Nanobody mutations against bacterial PurS

The target is the bacterial phosphoribosylformylglycinamidine synthase subunit PurS.

Target sequence: MFEVKITINLKPTVNNPEGLTIKSSLESLGFSNLNSVRVGKNIIVKIDSDDKNEVILQVEEMCSKLLANPIIEQYEFDINQI

Starting nanobody, numbered sequentially along the chain: QVQLVESGGGLVQPGGSLRLSCAASGFTVEDAVMNWYRQVPGQGLEWVTSILLQGQPIYADSVKGRFTVSRDNPKSTVSLQMNSLKPEDTGVYYCMAYPIEENGAEHWGQGTQVTVSS

The predicted pose of the binder on its target:
């Protein structure tokens, strides 16, 4: 069995409205030295397989077909046997 | 039609280095997961490394830290830099392309022989 941790973020050139809102809120709480705040997604998938290469290909299909919008987002993933 | 041609194999002494190349045609190389496999004498086909659509490399534990995979999109090539080679790295190395578009098929090259021996 593999545990796959998928990190999905907006590309650096894309505005991150949630991050901007959080930055403003943190500034209101007194954290005044913030340069930037950005928010992304962490998706954890457990896949019942003993073939790491099959998992790699499957996760790439998942990201391509559903989990990420390739126009505005980028992703990476880590695969660990559990 | 998809074609993959491996090159750069040869005979090398233990501790040496080789650089394999996979020339790809018939598809856009950044639209596929590009993979290296090896056929070790007396064993099955072993996955070595992949380079993902967005360029992230992933390695088998047995080669991590010694091998580096890279992709040159303008030249439609994938390279495998193999350092600190060991006798157990001996085998036929295959490039495999897995295009992600609808039910991507596996496309295989003909292989290149790597021999690590004195």
């Amino acid at each position: 069995m593999f545990e796959v941790k998928i990190t999905i973020n907006l590309k650096p050139t894309v505005n991150n409205p949630e991050g901007l809102t959080i930055k403003s809120s943190l500034e209101s709480l007194g954290f005044s030295n913030l340069n930037s705040v950005r928010v992304g997604k962490n998706i954890i998938v457990k896949i019942d397989s003993d073939d790491k290469n099959e998992v790699i290909l499957q996760v790439e299909e998942m990201c391509s077909k559903l989990l990420a919008n390739p126009i505005i987002e980028q992703y990476e993933f880590d695969i660990n046997q559990i | 039609q998809v074609q993959l041609v491996e090159s750069g194999g040869g005979l090398v002494q233990p501790g040496g280095s080789l650089r394999l190349s996979c020339a790809a045609s018939g598809f856009t190389v950044e639209d596929a997961v590009m993979n290296w496999y090896r056929q070790v004498p007396g064993q099955g086909l072993e996955w070595v490394t992949s380079i993902l659509l967005q360029g992230q490399p992933i390695y088998a534990d047995s080669v991590k830290g010694r091998f580096t995979v890279s992709r040159d999109n303008p030249k439609s090539t994938v390279s495998l830099q193999m350092n600190s080679l060991k006798p157990e790295d001996t085998g036929v190395y295959y490039c495999m392309a897995y295009p992600i578009e609808e039910n991507g098929a596996e496309h295989w090259g003909q292989g290149t022989q790597v021999t690590v021996s004195s």

All structures and outcomes here are computed predictions, not laboratory measurements.

Q: What does S50F, in the binder's CDR2, do to the starting design?

A: Predicted affinity falls, so the starting design remains the baseline. Ser50 only grazes the target's helical Asn53 and Ile56, and the mutant cannot be placed reliably on the target. There may be too little room here for a ring.

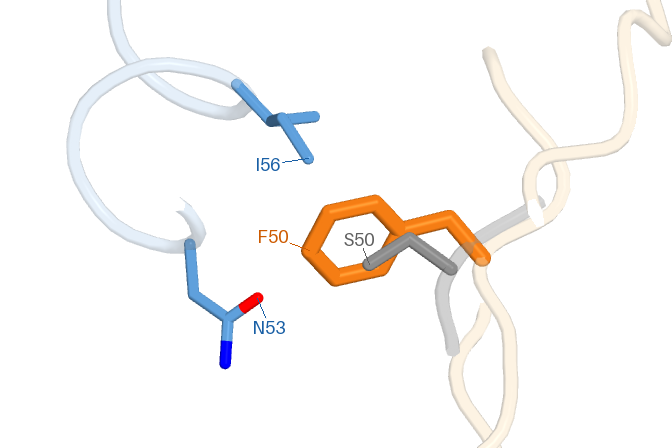
S50F beside target Asn53 and Ile56, with the old side chain gray, the new one orange and target residues blue. Here and below, any dashes link polar atoms that lie close in one sampled model; the text follows the consensus of the predictions, so the two can differ.

Q: How does Q54I, also in CDR2, fare?

A: The modelled interaction gets weaker, and the mutation is dropped. Gln54 rests against target strand residues Gln74 and Tyr75 and hydrogen-bonds to the Tyr75 backbone. The mutant's placement is uncertain, but isoleucine's side chain cannot form that bond, a plausible cost.

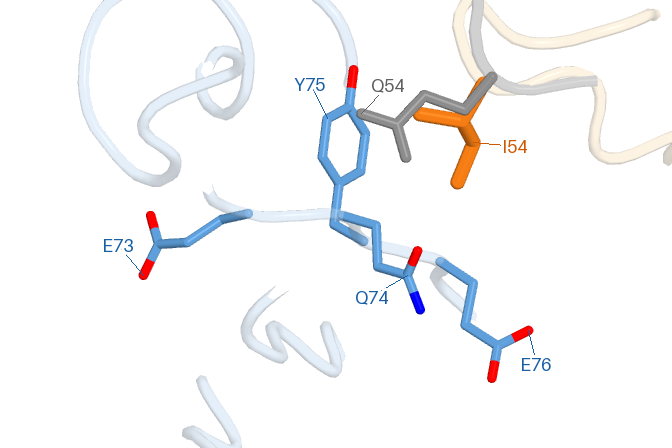
Q54I laid onto the baseline pose, with target Glu73, Gln74, Tyr75 and Glu76.

Q: What about Q54Y at the same position?

A: This mutant is predicted to bind more weakly, so Gln54 stays. No dependable pose emerges. Tyrosine can form hydrogen bonds, which suggests that glutamine's reach and flexibility matter as well as its polarity.

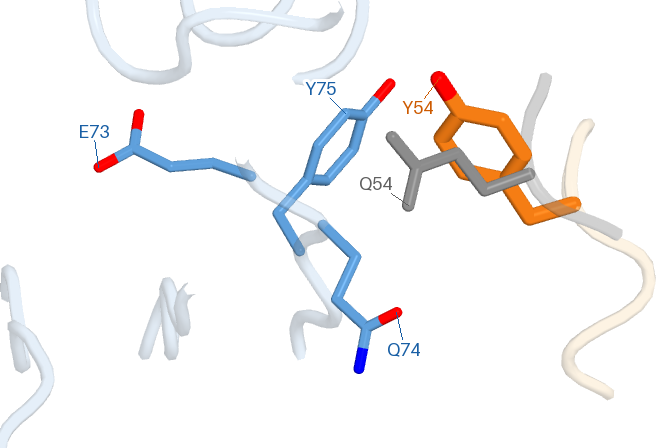
Q54Y with target Glu73, Gln74 and Tyr75.

Q: What happens when L52V shortens a CDR2 side chain?

A: Predicted binding is essentially unchanged, and the baseline keeps leucine. Valine still meets target Glu60 and Phe77 and adds Ile56 as the pose shifts. Binder Val33 trades target Glu60 for Ile56, binder Asn35 bonds to target Asn53, and binder Leu53 reaches target Leu57. Meanwhile, binder Trp47 leaves target Asn53 and Ile56, so gains and losses appear to cancel.

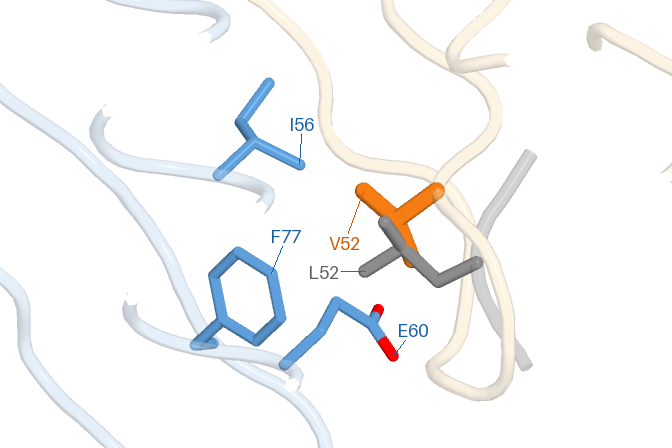
L52V with target Ile56, Glu60 and Phe77.

Q: What is the effect of Y98K in CDR3?

A: Predicted binding is reduced, and lysine is not kept. Tyr98 lies against Leu57 and Glu61 on the target helix and hydrogen-bonds to Glu61. The mutant has no trustworthy pose; a positive charge near that glutamate apparently cannot replace the ring and hydroxyl.

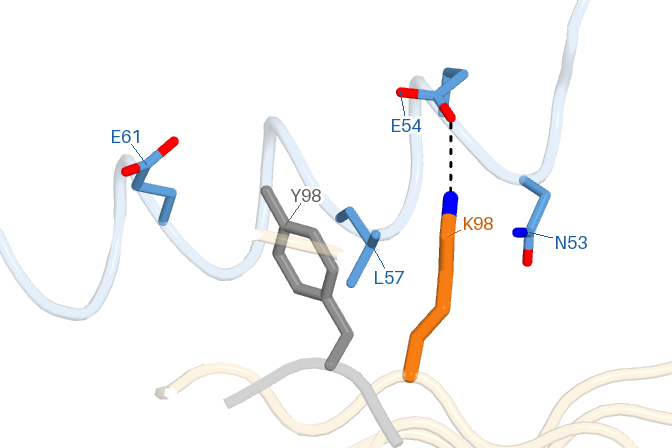
Y98K with target Asn53, Glu54, Leu57 and Glu61.

Q: How does Y98P compare with the baseline?

A: Predicted affinity falls, and the baseline stands. The binding mode is unresolved, but proline probably gives up tyrosine's contacts with target Leu57 and Glu61, and may also distort the binder's backbone.

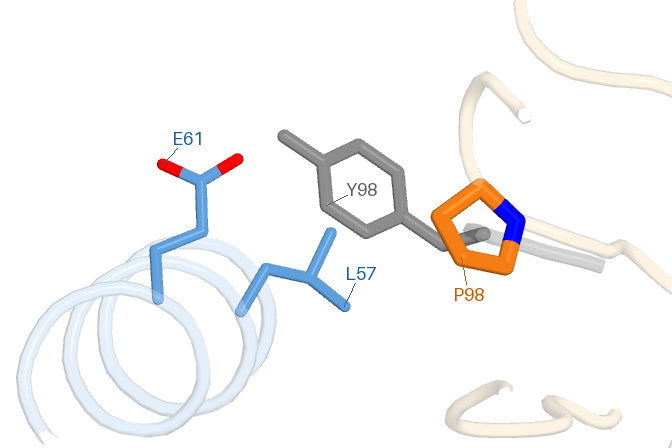
Y98P laid onto the baseline pose, with target Leu57 and Glu61.

Q: What does P57K do in CDR2?

A: Predicted affinity rises, and this mutant becomes the baseline. Neither proline nor lysine touches the target consistently, so the contacts do not explain the gain. Altered loop flexibility or distant attraction to the acidic target surface are possibilities only.

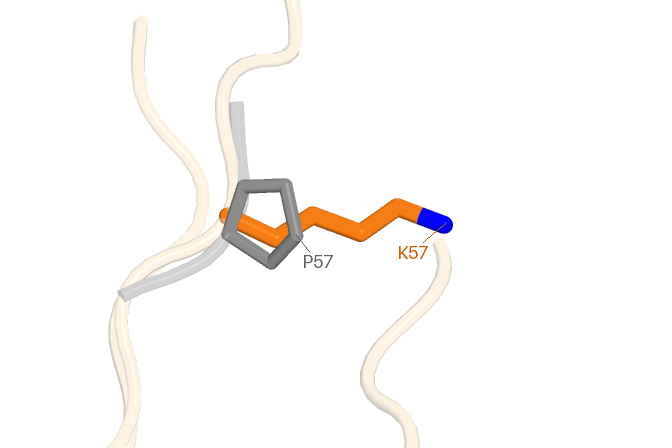
P57K, with no target residue close enough to be drawn.

Q: What follows when E106K reverses a charge in CDR3?

A: The modelled interaction gets much stronger, and Lys106 joins Lys57 in the baseline. Glu106 has no lasting target contact, whereas lysine forms a salt bridge with Glu54 on the target helix. That helix carries several glutamates, so the swap likely replaces repulsion with attraction.

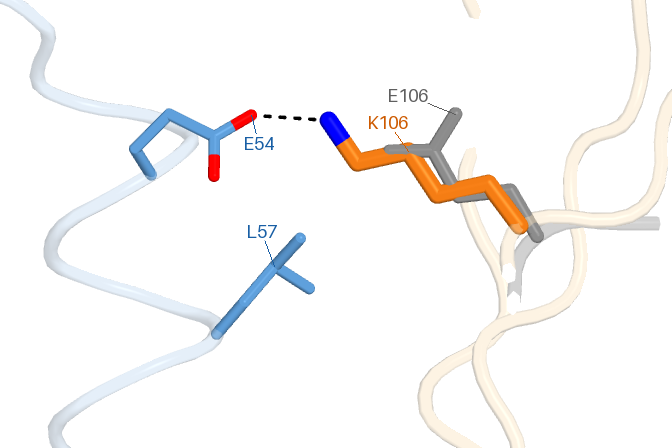
E106K with target Glu54 and Leu57.

Q: How does this baseline respond to Y98G?

A: Predicted affinity falls sharply, and the mutation is discarded. The complex cannot be modelled with confidence. Glycine removes the whole side chain that meets target Leu57 and Glu61, probably leaving a gap and a looser CDR3.

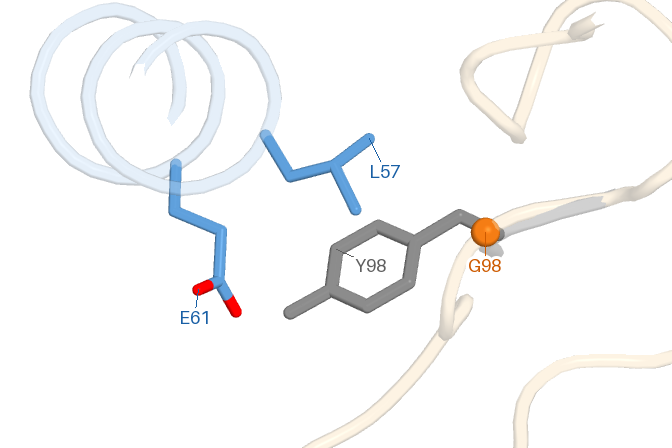
Y98G laid onto the baseline pose, with target Leu57 and Glu61.

Q: What about I100V, further along CDR3?

A: The mutant is predicted to bind more weakly, so isoleucine stays. In this baseline Ile100 touches target helix residues Glu61 and Lys65, while valine, one carbon smaller, reaches only Glu61. The lost Lys65 contact may account for the decline.

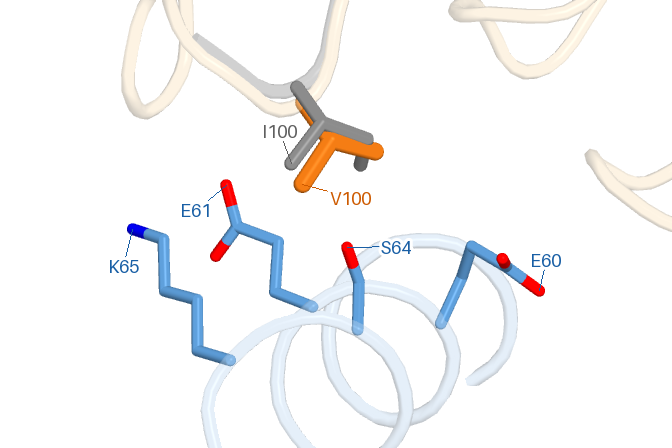
I100V with target Glu60, Glu61, Ser64 and Lys65.

Q: What happens when Y98F removes only the tyrosine hydroxyl?

A: Predicted binding is reduced, and Tyr98 is retained. Phenylalanine still sits against target Leu57 and Glu61 but cannot hydrogen-bond to Glu61. Binder Asn103 also loses its bond to target Lys65. The hydroxyl thus seems to matter directly, and perhaps also by steadying the loop.

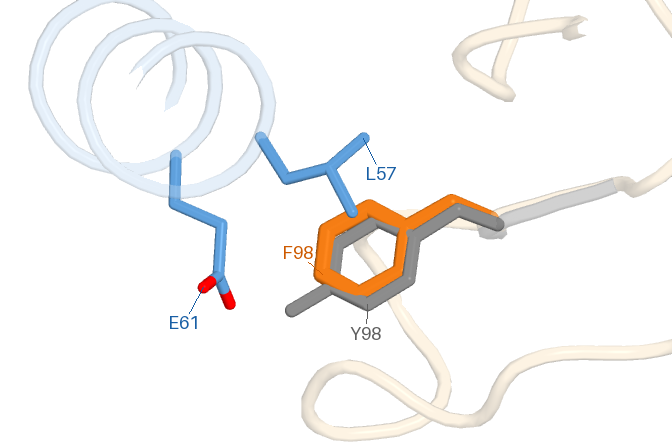
Y98F with target Leu57 and Glu61.

Q: How does Y98R fare?

A: The modelled interaction gets weaker, leaving the baseline as it is. Arginine keeps contact with target Leu57 but abandons Glu61 for a salt bridge with Glu54 and a hydrogen bond to Asn53. Binder Asn35 replaces Tyr37 as a partner of target Asn53. Binder Val33 and Leu52 gain target Ile56, while Val33 loses target Leu57 and Glu60. The new salt bridge apparently does not repay the loss of the original arrangement.

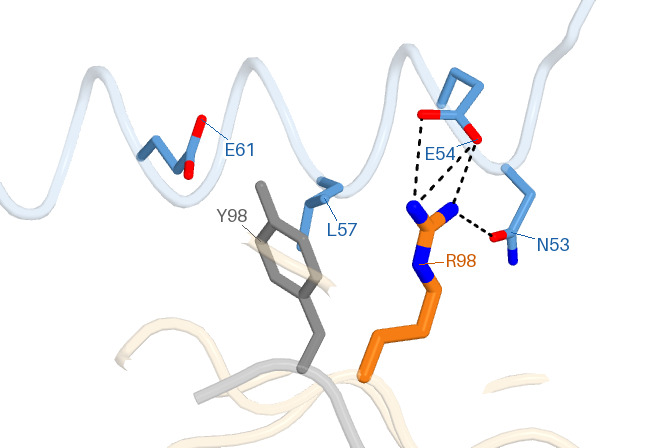
Y98R with target Asn53, Glu54, Leu57 and Glu61.

Q: What is the effect of I58F in CDR2?

A: This mutant is predicted to bind more tightly and becomes the baseline. Phenylalanine keeps isoleucine's contacts with target Ile56 and Phe77 and extends to Ile79. Binder Leu52 also gains contact with target Ile56 and Glu60. The larger ring probably covers more of the hydrophobic patch where the target's helix meets its strand.

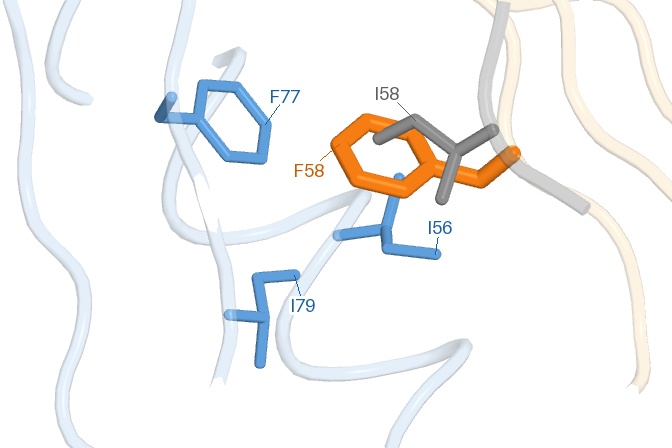
I58F with target Ile56, Phe77 and Ile79.

Q: What does T28A do in CDR1?

A: Predicted affinity stays about level, and the mutation is not carried forward. Neither threonine nor alanine engages the target steadily, which fits a position outside the interface.

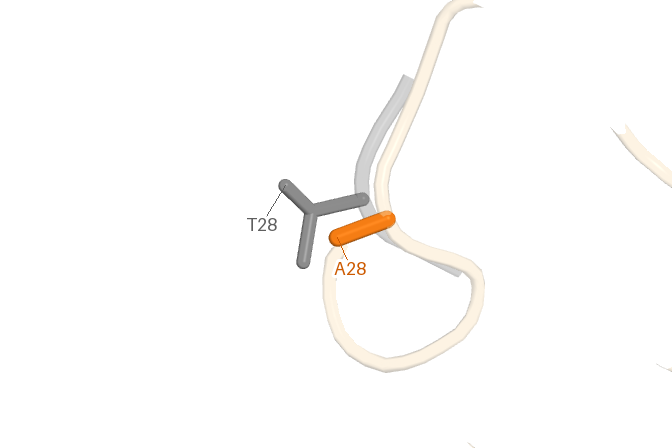
T28A, with no target residue close enough to be drawn.

Q: And T28S, which keeps a hydroxyl there?

A: Predicted binding is about the same, so Thr28 remains. Serine also finds no regular partner on the target, and these small residues seem interchangeable here.

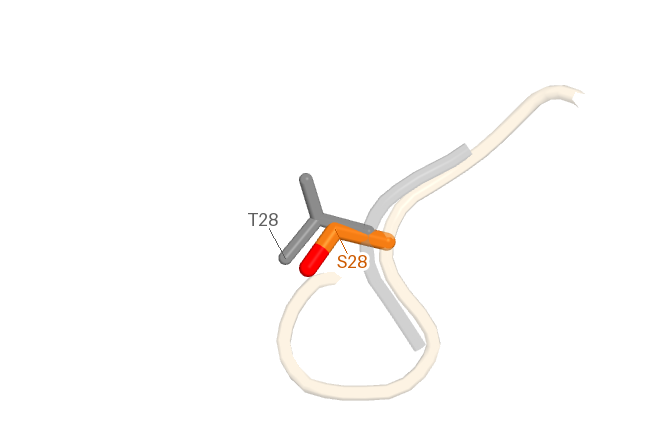
T28S, with no target residue near enough to show.

Q: How does I100V behave now that the binder carries Phe58?

A: The modelled interaction is roughly unchanged, and Ile100 stays. Isoleucine here touches target Glu60, Glu61 and Lys65; valine gives up Glu60 but this time holds Lys65. That may explain the difference from the earlier I100V mutant: a mutation's effect can depend on its background.

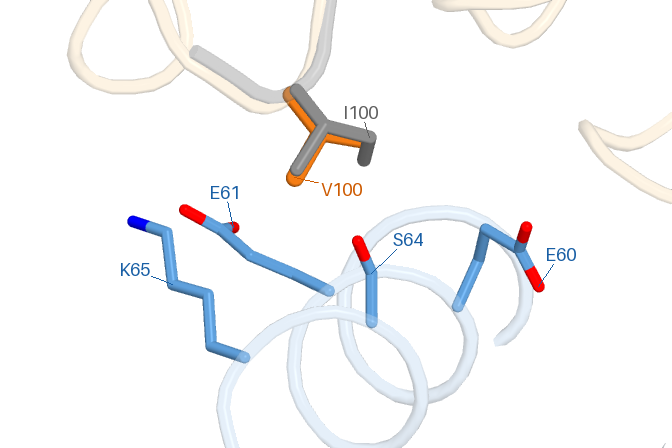
I100V with target Glu60, Glu61, Ser64 and Lys65.

Q: What happens when L52F enlarges a CDR2 side chain?

A: Predicted binding is greatly reduced, and leucine is kept. Leu52 nestles among target Ile56, Glu60 and Phe77, while the mutant finds no convincing placement. Since the smaller valine is tolerated in the starting design, crowding is a likely cause.

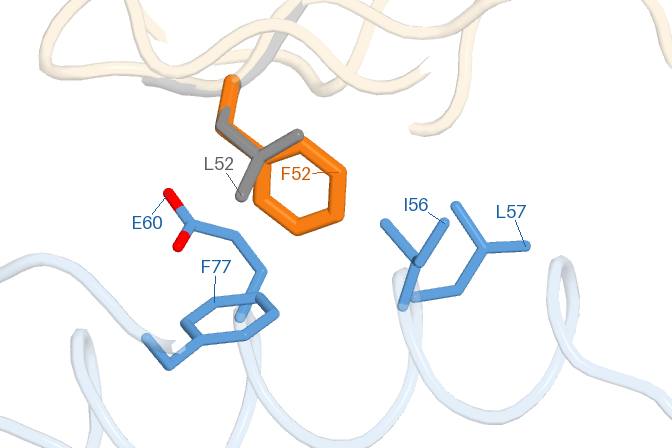
L52F laid onto the baseline pose, with target Ile56, Leu57, Glu60 and Phe77.

Q: What about the neighbouring CDR2 mutation L53E?

A: Predicted affinity falls steeply, and the baseline holds. Leu53 leans on target Glu60 and hydrogen-bonds to it through its own backbone. The mutant's pose is uncertain, but a glutamate here would probably repel Glu60 and disturb that bond.

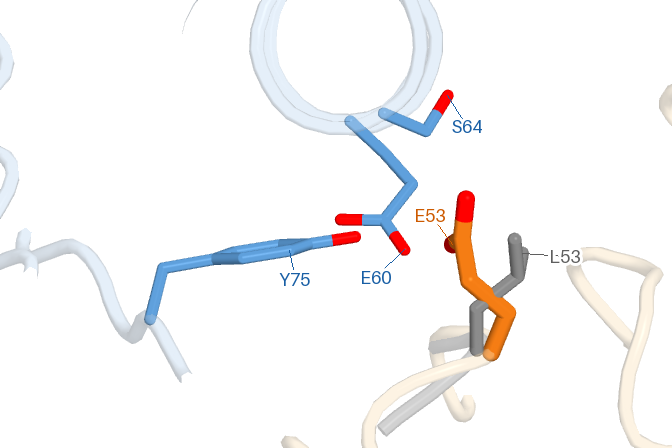
L53E laid onto the baseline pose, with target Glu60, Ser64 and Tyr75.

Q: Which design comes out best overall?

A: P57K+I58F+E106K, which is predicted to bind far more tightly than the starting nanobody and has a confidently modelled interface.

Final sequence: QVQLVESGGGLVQPGGSLRLSCAASGFTVEDAVMNWYRQVPGQGLEWVTSILLQGQKFYADSVKGRFTVSRDNPKSTVSLQMNSLKPEDTGVYYCMAYPIEENGAKHWGQGTQVTVSS

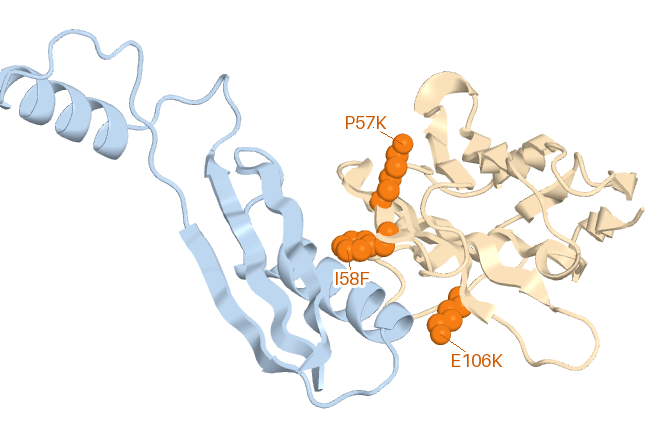
The whole final complex, with the target pale blue, the binder pale orange and the side chains changed by P57K+I58F+E106K as orange spheres.

Q: What does this target want from a binder?

A: Along the acidic target helix, the predictions favor binder Lys106 opposite target Glu54, and binder Tyr98 with both ring and hydroxyl against target Leu57 and Glu61. Isoleucine is the safer choice at binder position 100, near target Lys65. Binder Lys57 is also favored, though it has no steady contact.

Where helix meets strand, they favor aromatic Phe58 on the binder over target Ile56, Phe77 and Ile79, with a modest aliphatic side chain at binder position 52. Binder Leu53 suits target Glu60, and binder Gln54 supplies an amide for the target's strand backbone. Binder Val33, Tyr37, Trp47, Gln56 and Asn103 also line the interface but are untested.

The predictions disfavor phenylalanine at binder positions 50 and 52, glutamate at 53, isoleucine or tyrosine at 54, and every replacement tried for Tyr98.